How does a small helical protein hold on to a surface that is acidic in one place and greasy in the next? This site on a DnaD domain-containing protein from Bacillota sets helices rich in carboxylates beside strands bearing hydrophobic side chains, with polar groups in between. A binder has to suit them all in a single pose.

Target sequence: MEWWKERHVNKRDYILDHLNEFNMSADETLMVLLIDFMNQNHISVTHELLSTKMQKSMDEIDELFTKLNSKGYVSIDVKDGRVMFQIDGLFEENKNTGNLFNESLFEHFENEFARPLSQIEVQRLSDWMKEYDQKLIRYALREALTYEKKSFDYIERILQIWKEKGLTAEMYEEGRR

Starting 68-residue minibinder: MEEELEELMEEFLEEFGYLDRLELEFFELGYEVAENSDDEEEVERVIEEIMEFLRFRYRRRRREKRRQ

In silico complex, binder last:
Amino acid sequence: MEWWKERHVNKRDYILDHLNEFNMSADETLMVLLIDFMNQNHISVTHELLSTKMQKSMDEIDELFTKLNSKGYVSIDVKDGRVMFQIDGLFEENKNTGNLFNESLFEHFENEFARPLSQIEVQRLSDWMKEYDQKLIRYALREALTYEKKSFDYIERILQIWKEKGLTAEMYEEGRR
Amino acid sequence: MEEELEELMEEFLEEFGYLDRLELEFFELGYEVAENSDDEEEVERVIEEIMEFLRFRYRRRRREKRRQ
């Protein structure tokens, strides 16, 4: 159930009351609050407007977008014939990355694949958990889903490339490669 | 409109070798709108907004690459 979509729910009050549950800097927090405000008031979210409101360069605004998107907090859609930034990711499962994922990684994979994992797939995922940061495994799954390639082989290739590059979860969240 | 998106995607791949998560969302959204909407004015408006965002990101990523 998508409780945050109820007309009477104040998303900004919720965000402020639960700040310790999100993995967001002060600037990231301000951006999500502004996005919610602008969406409610039918104001288009742009680099220029956020740059003005936050007193940050447009490059810094773009970095904040990248970080929030990489954490799954901000996404894009089309509404009323315009591009819209959404913050629904703050209210969905896995919103709090400080407590490293409330659901099991296996449940997450089964949900995204829309089927039970095979014995071989369970073993492969278990092996990845021993070698990789769980955040990176979740990010690799997200990358694969974006390319519409729901494949353990593809996900593993992503993880191998990231390992060869020395990419950490923190580096990915900052928008590096 | 789809040709412009394809050209920009090719430029990203040639220059940077990959697309990040946000860039992929923007490209995917652009293709979806171009494929599924009957309202040409809406499609043009949405694609233009997507292209503006992506061009800004292209320039930012290129500046960062050159500083490395």

All structures and outcomes here are computational predictions about the interface, and none is measured. Each design is built from and compared with the reference, the best so far. Mutations are always in the binder.

What happens when the starting design takes I50D and R63A?

Result: The pair is expected to hurt greatly. Binder Ile50 packs against target Val83, which aspartate only grazes, and Ala63 gives up the salt bridge to target Asp59. The pose shifts. A carboxylate beside a hydrophobic strand and a lost ion pair could both be costly.

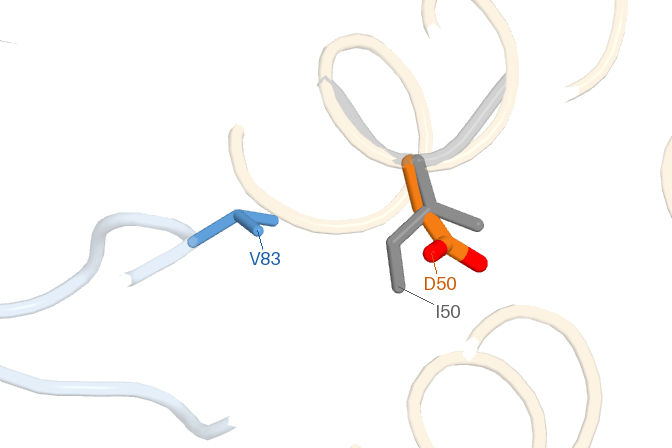
I50D near target Val83, with old side chains gray, new ones orange and target residues blue. Dashes in these pictures mark polar contacts in a single prediction; the text goes by what most predictions agree on, which may be fewer bonds.

How do Y18F, F56L, R60Q and R63N fare together?

Result: They are expected to hurt badly. Position 18 loses target Arg177, and Leu56 keeps target His47 and Met58 but not Asp59 or Asp62. The neutral amides at 60 and 63 give up the salt bridges to those aspartates, and the pose moves. Weaker charge pairing is one likely cause.

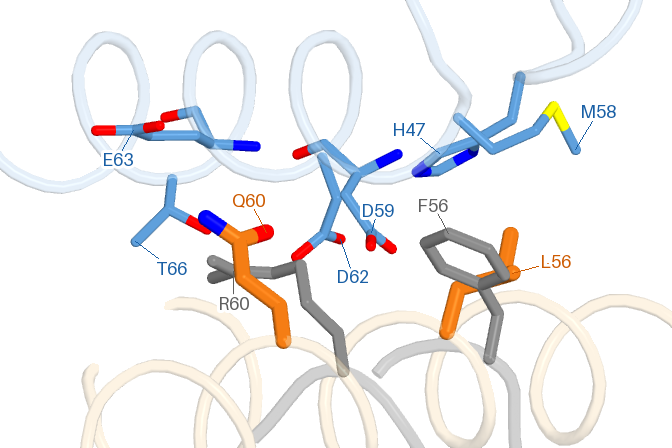
R60Q and F56L with target His47, Met58, Asp59, Asp62 and Glu63.

What about R21D with R57L?

Result: This design is expected to hurt severely, and it has no reliable pose. In the reference, binder Arg21 hydrogen-bonds to the backbone of target Asn69, while Arg57 pairs with target Asp62 and hydrogen-bonds to Thr66. Leucine can supply neither of Arg57's polar links.

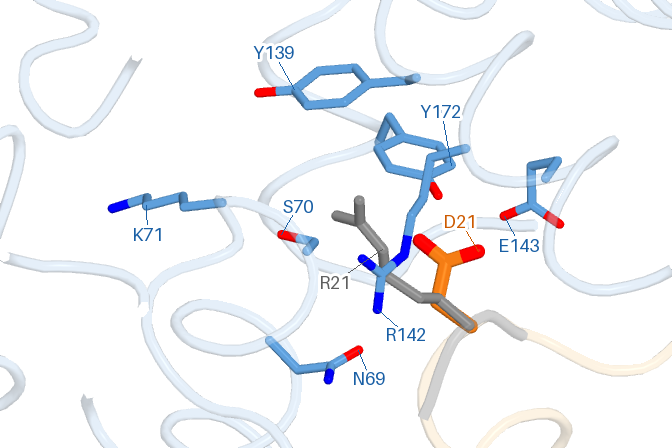
R21D overlaid on the reference pose, near target Asn69, Ser70 and Arg142.

What do M9Y and L24R do?

Result: Together they are expected to help. Position 9, in the binder's first helix, makes no lasting contact before or after. Position 24, in the second, loses its packing on target Thr146, and the pose shifts. The contacts do not explain the gain. Both mutations carry forward into the new reference.

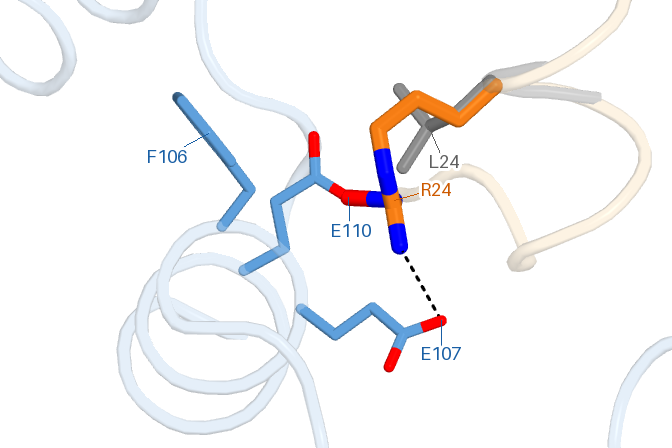
L24R near target Phe106, Glu107 and Glu110.

Do E25Q and Y31F change anything?

Result: Little change is expected, so the reference stays. Binder Gln25 keeps glutamate's hydrogen bond to target Asn69 and its packing on Ile76, but loses Ser75 and the bond to Ile76's backbone. Phe31 picks up target Val122. The negative charge at 25 seems dispensable.

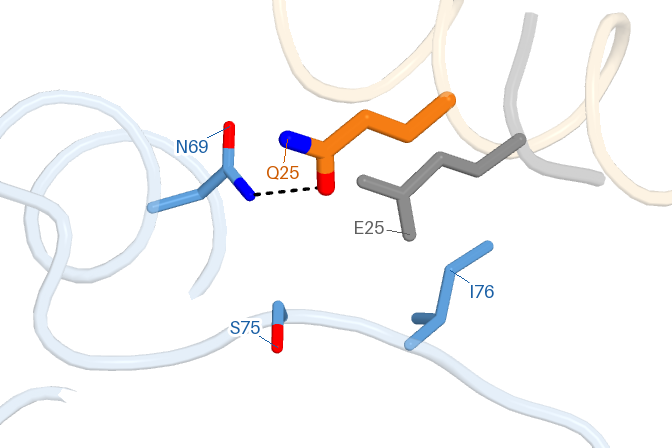
E25Q with target Asn69, Ser75 and Ile76.

And if Y31F comes with E64L?

Result: The pair is expected to make no real difference. Neither position touches the target steadily, before or after, so the earlier contact between binder Phe31 and target Val122 does not recur.

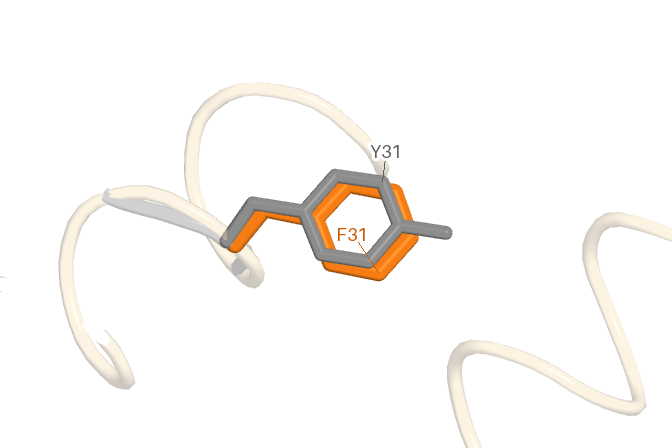
Y31F, with no target residue close enough to draw.

How does the binder respond to L22N and R24Y?

Result: Expect these to hurt a great deal. Binder Asn22 retains the backbone hydrogen bond to target Asn69 but loses leucine's packing on Phe65. Tyr24 gains a hydrogen bond to target Glu110 and packs on Val122. These peripheral gains apparently cannot offset putting a polar amide beside an aromatic ring.

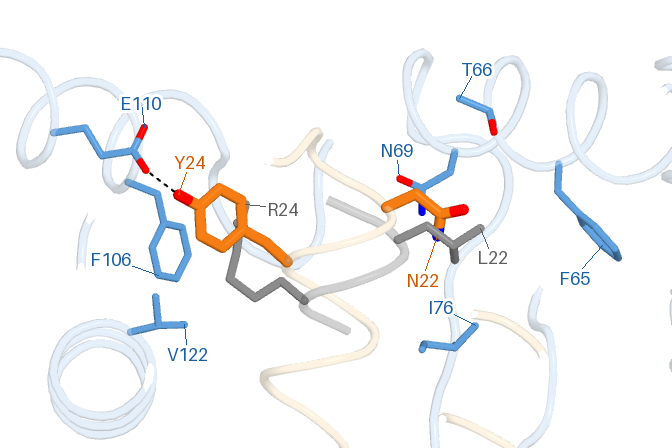
L22N and R24Y with target Phe65, Asn69, Glu110 and Val122.

What follows from Y9A, L13I, L19V and I50R?

Result: The set is expected to hurt heavily, and no dependable pose emerges. Of these positions, only Ile50 contacts the target in the reference. A long, charged arginine probably suits target Val83 poorly, though the other mutations could disturb the binder's own fold.

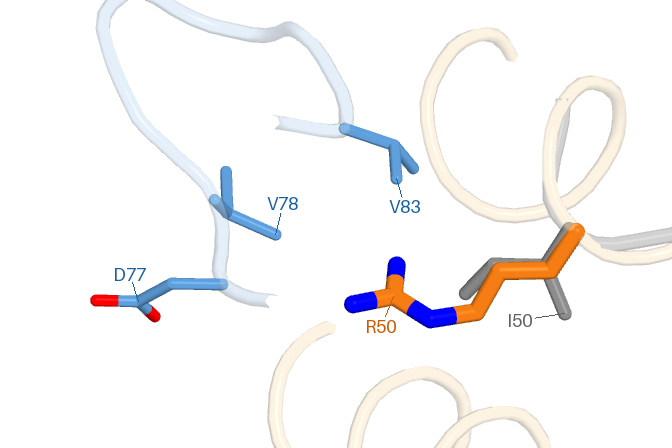
I50R overlaid on the reference pose, near target Asp77, Val78 and Val83.

What of E6Q, D20F, F53Y and R60E?

Result: These are expected to hurt sharply, leaving the pose uncertain. In the reference, binder Phe53 rests on target His47 and Phe85, and Arg60 forms salt bridges with Asp62 and Glu63. Glutamate at 60 would face like charges, making it a plausible but unproven culprit.

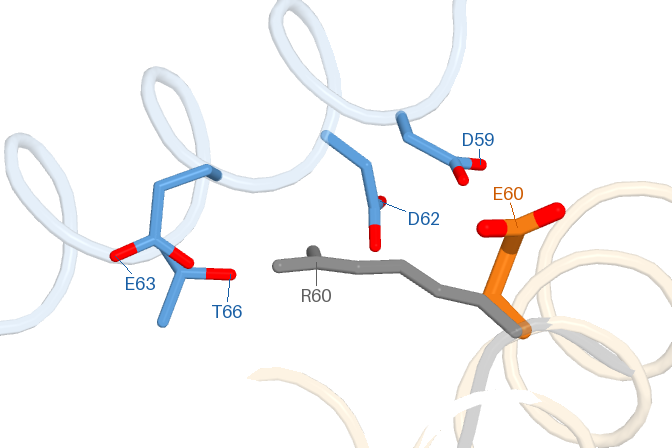
R60E overlaid on the reference pose, near target Asp59, Asp62 and Glu63.

Where do L19P and F53I lead?

Result: They are expected to hurt. Binder Ile53 loses target Phe85 and only brushes His47, while Pro19 grazes Glu143. The pose shifts, and Arg60 stops packing on target Glu63. Either the smaller side chain or a proline-stiffened loop could be responsible.

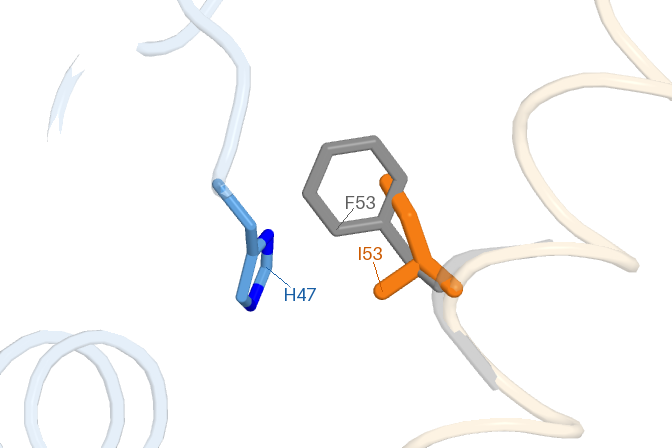
F53I beside target His47.

What happens with R24N and R57L?

Result: The combination is expected to hurt considerably. Position 24 stays clear of the target. Binder Leu57 still lies against target Asp62, but the salt bridge and the hydrogen bond to Thr66 vanish. Both designs containing R57L do poorly, suggesting that this spot needs arginine's polar tip.

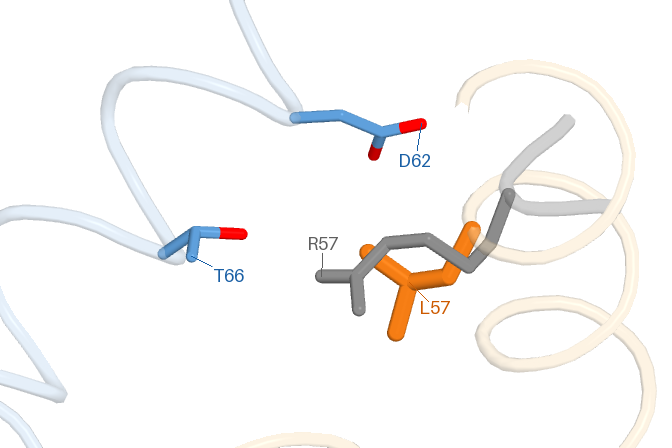
R57L with target Asp62 and Thr66.

How does E25Q combine with F53I?

Result: The expected effect is about neutral. Binder Gln25 again holds target Asn69 and Ile76, while Ile53 makes only glancing contact with His47 and Phe85. The ring at 53 thus appears replaceable, which shifts suspicion for the earlier loss toward L19P.

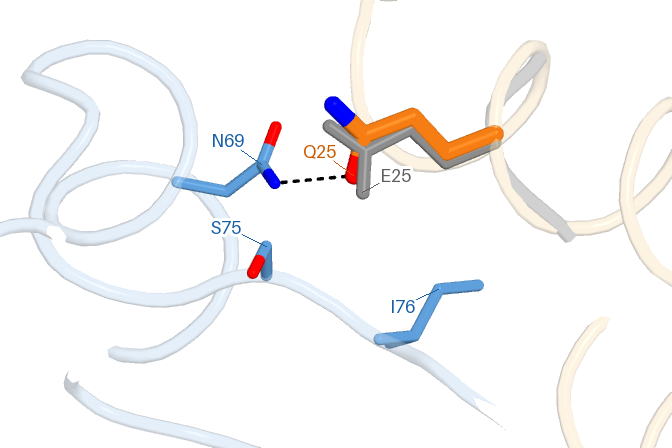
E25Q beside target Asn69, Ser75 and Ile76.

What comes of R21E, R24K, F53M and R60M?

Result: This group is expected to hurt greatly. Binder Glu21 hardly reaches target Asn69, Lys24 makes no steady contact, and Met53 keeps Phe85 but loses His47. Met60 packs on target Asp59 and Asp62 without any salt bridge. Every design lacking Arg60 suffers, which hints that its charge matters, although it is never changed alone.

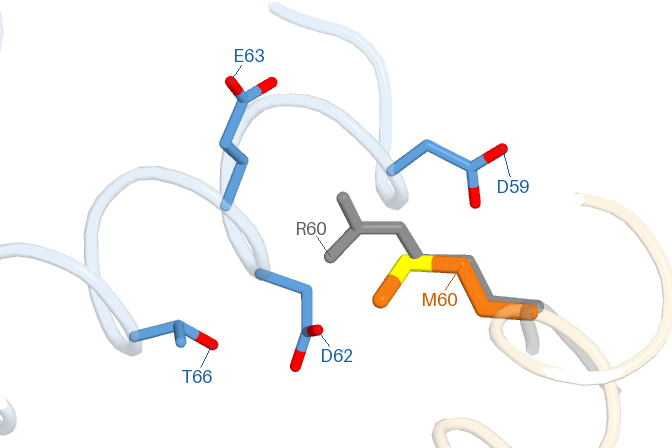
R60M with target Asp59, Asp62 and Glu63.

What is the effect of E25K and I50L?

Result: They are expected to hurt by a wide margin. Binder Lys25 loses the hydrogen bonds to target Asn69 and Ile76, and Leu22's backbone bond to Asn69 goes too. Leu50 still packs on target Val83. Unlike glutamate or glutamine, lysine's side chain cannot accept a hydrogen bond, a likely problem here, though leucine's different shape may also count.

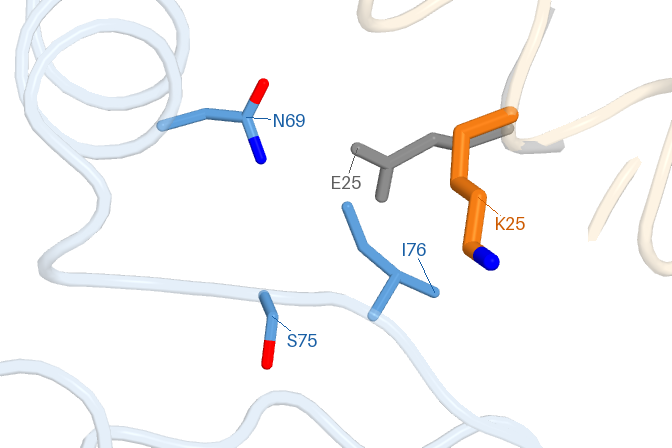
E25K with target Asn69, Ser75 and Ile76.

How do E6Q, R21Y, L29A and R63Y perform?

Result: Together they are expected to hurt badly. Gln6 stays off the interface, Tyr21 only skims target Asn69 and Ser70, and Tyr63 loses the salt bridge to Asp59. Ala29 is too short to reproduce leucine's packing along target Ile76, Asp77 and Val78. The pose shifts, and the cost cannot be pinned on one mutation.

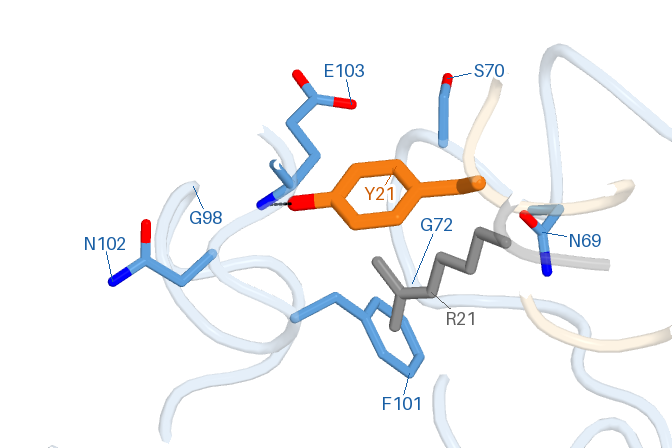
R21Y near target Asn69, Ser70 and Phe101.

What about F26L with F53I?

Result: No appreciable change is expected. Binder Leu26 keeps target Ile76 but releases Phe85, while Ile53 packs on Phe85 and leaves His47. Leu22 now reaches target Ile76 as well. Aliphatic side chains seem able to cover this patch about as well as rings do.

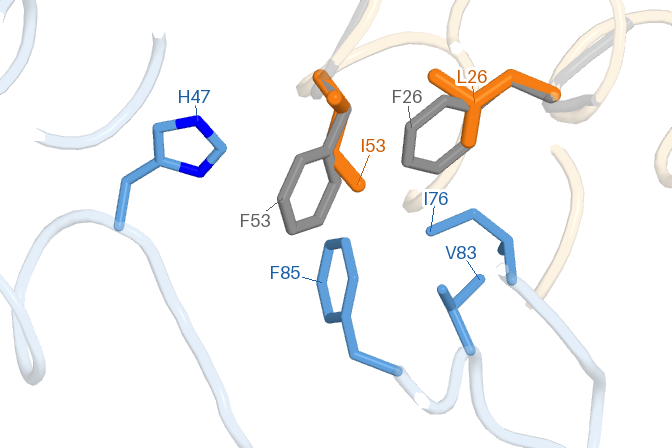
F53I and F26L with target His47, Ile76, Val83 and Phe85.

What do D20Y, Y31F, E44D and E52R bring?

Result: They are expected to help, and all carry forward. In the loop before the binder's second helix, Asp20 only grazes target Thr66, whereas Tyr20 packs on Thr66 and Ala114. Phe56 also gains target Asp59. The other mutated positions make no steady contact. Tyrosine's broad ring is the likeliest contributor, but it is not tested alone.

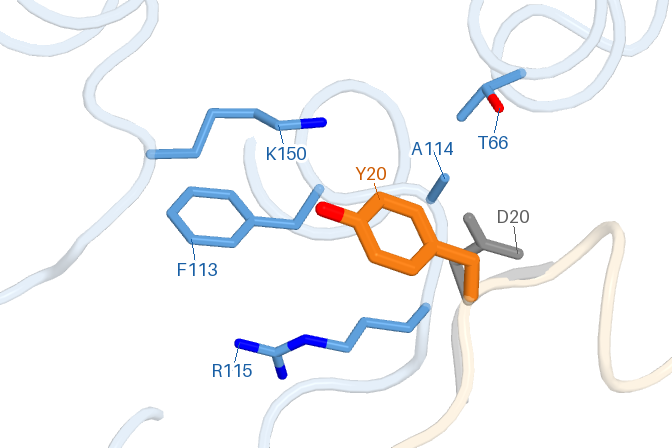
D20Y with target Thr66, Ala114 and Arg115.

This design is the best overall. It differs from the start by M9Y, D20Y, L24R, Y31F, E44D and E52R, and its interface is predicted with confidence.

Final sequence: MEEELEELYEEFLEEFGYLYRLEREFFELGFEVAENSDDEEEVDRVIEEIMRFLRFRYRRRRREKRRQ

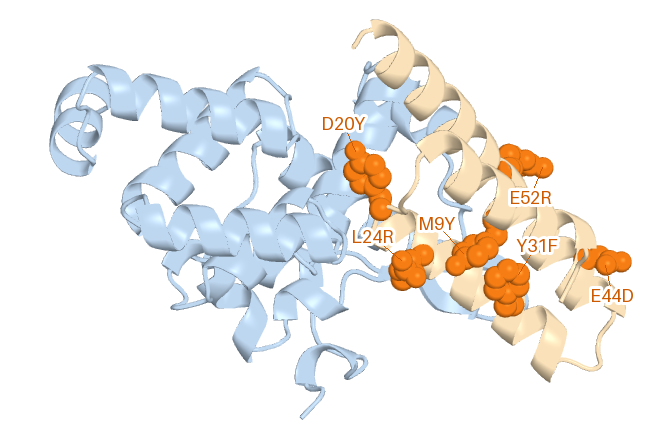
The final complex, with the target pale blue, the binder pale orange and side chains that differ from the start as orange spheres.

What does this target want from a binder? The predictions favor arginines at binder positions 57, 60 and 63, facing target Asp59, Asp62 and Glu63, with Phe56 packed alongside. They also favor hydrophobic cover: binder Leu22 on target Phe65, Leu29 along Ile76 to Val78, and Ile50 on Val83. Positions 26 and 53 tolerate leucine and isoleucine, respectively, in place of phenylalanine.

Near target Asn69, the favored binder residues are arginine at 21 and a hydrogen-bond acceptor, glutamate or glutamine, at 25. Tyrosine at 20 may add useful packing. The predictions disfavor removing the interface arginines, putting polar or charged side chains at 22 or 50, trimming Leu29, and using lysine at 25 or proline at 19. Because mutations always arrive in groups, each of these preferences remains an inference.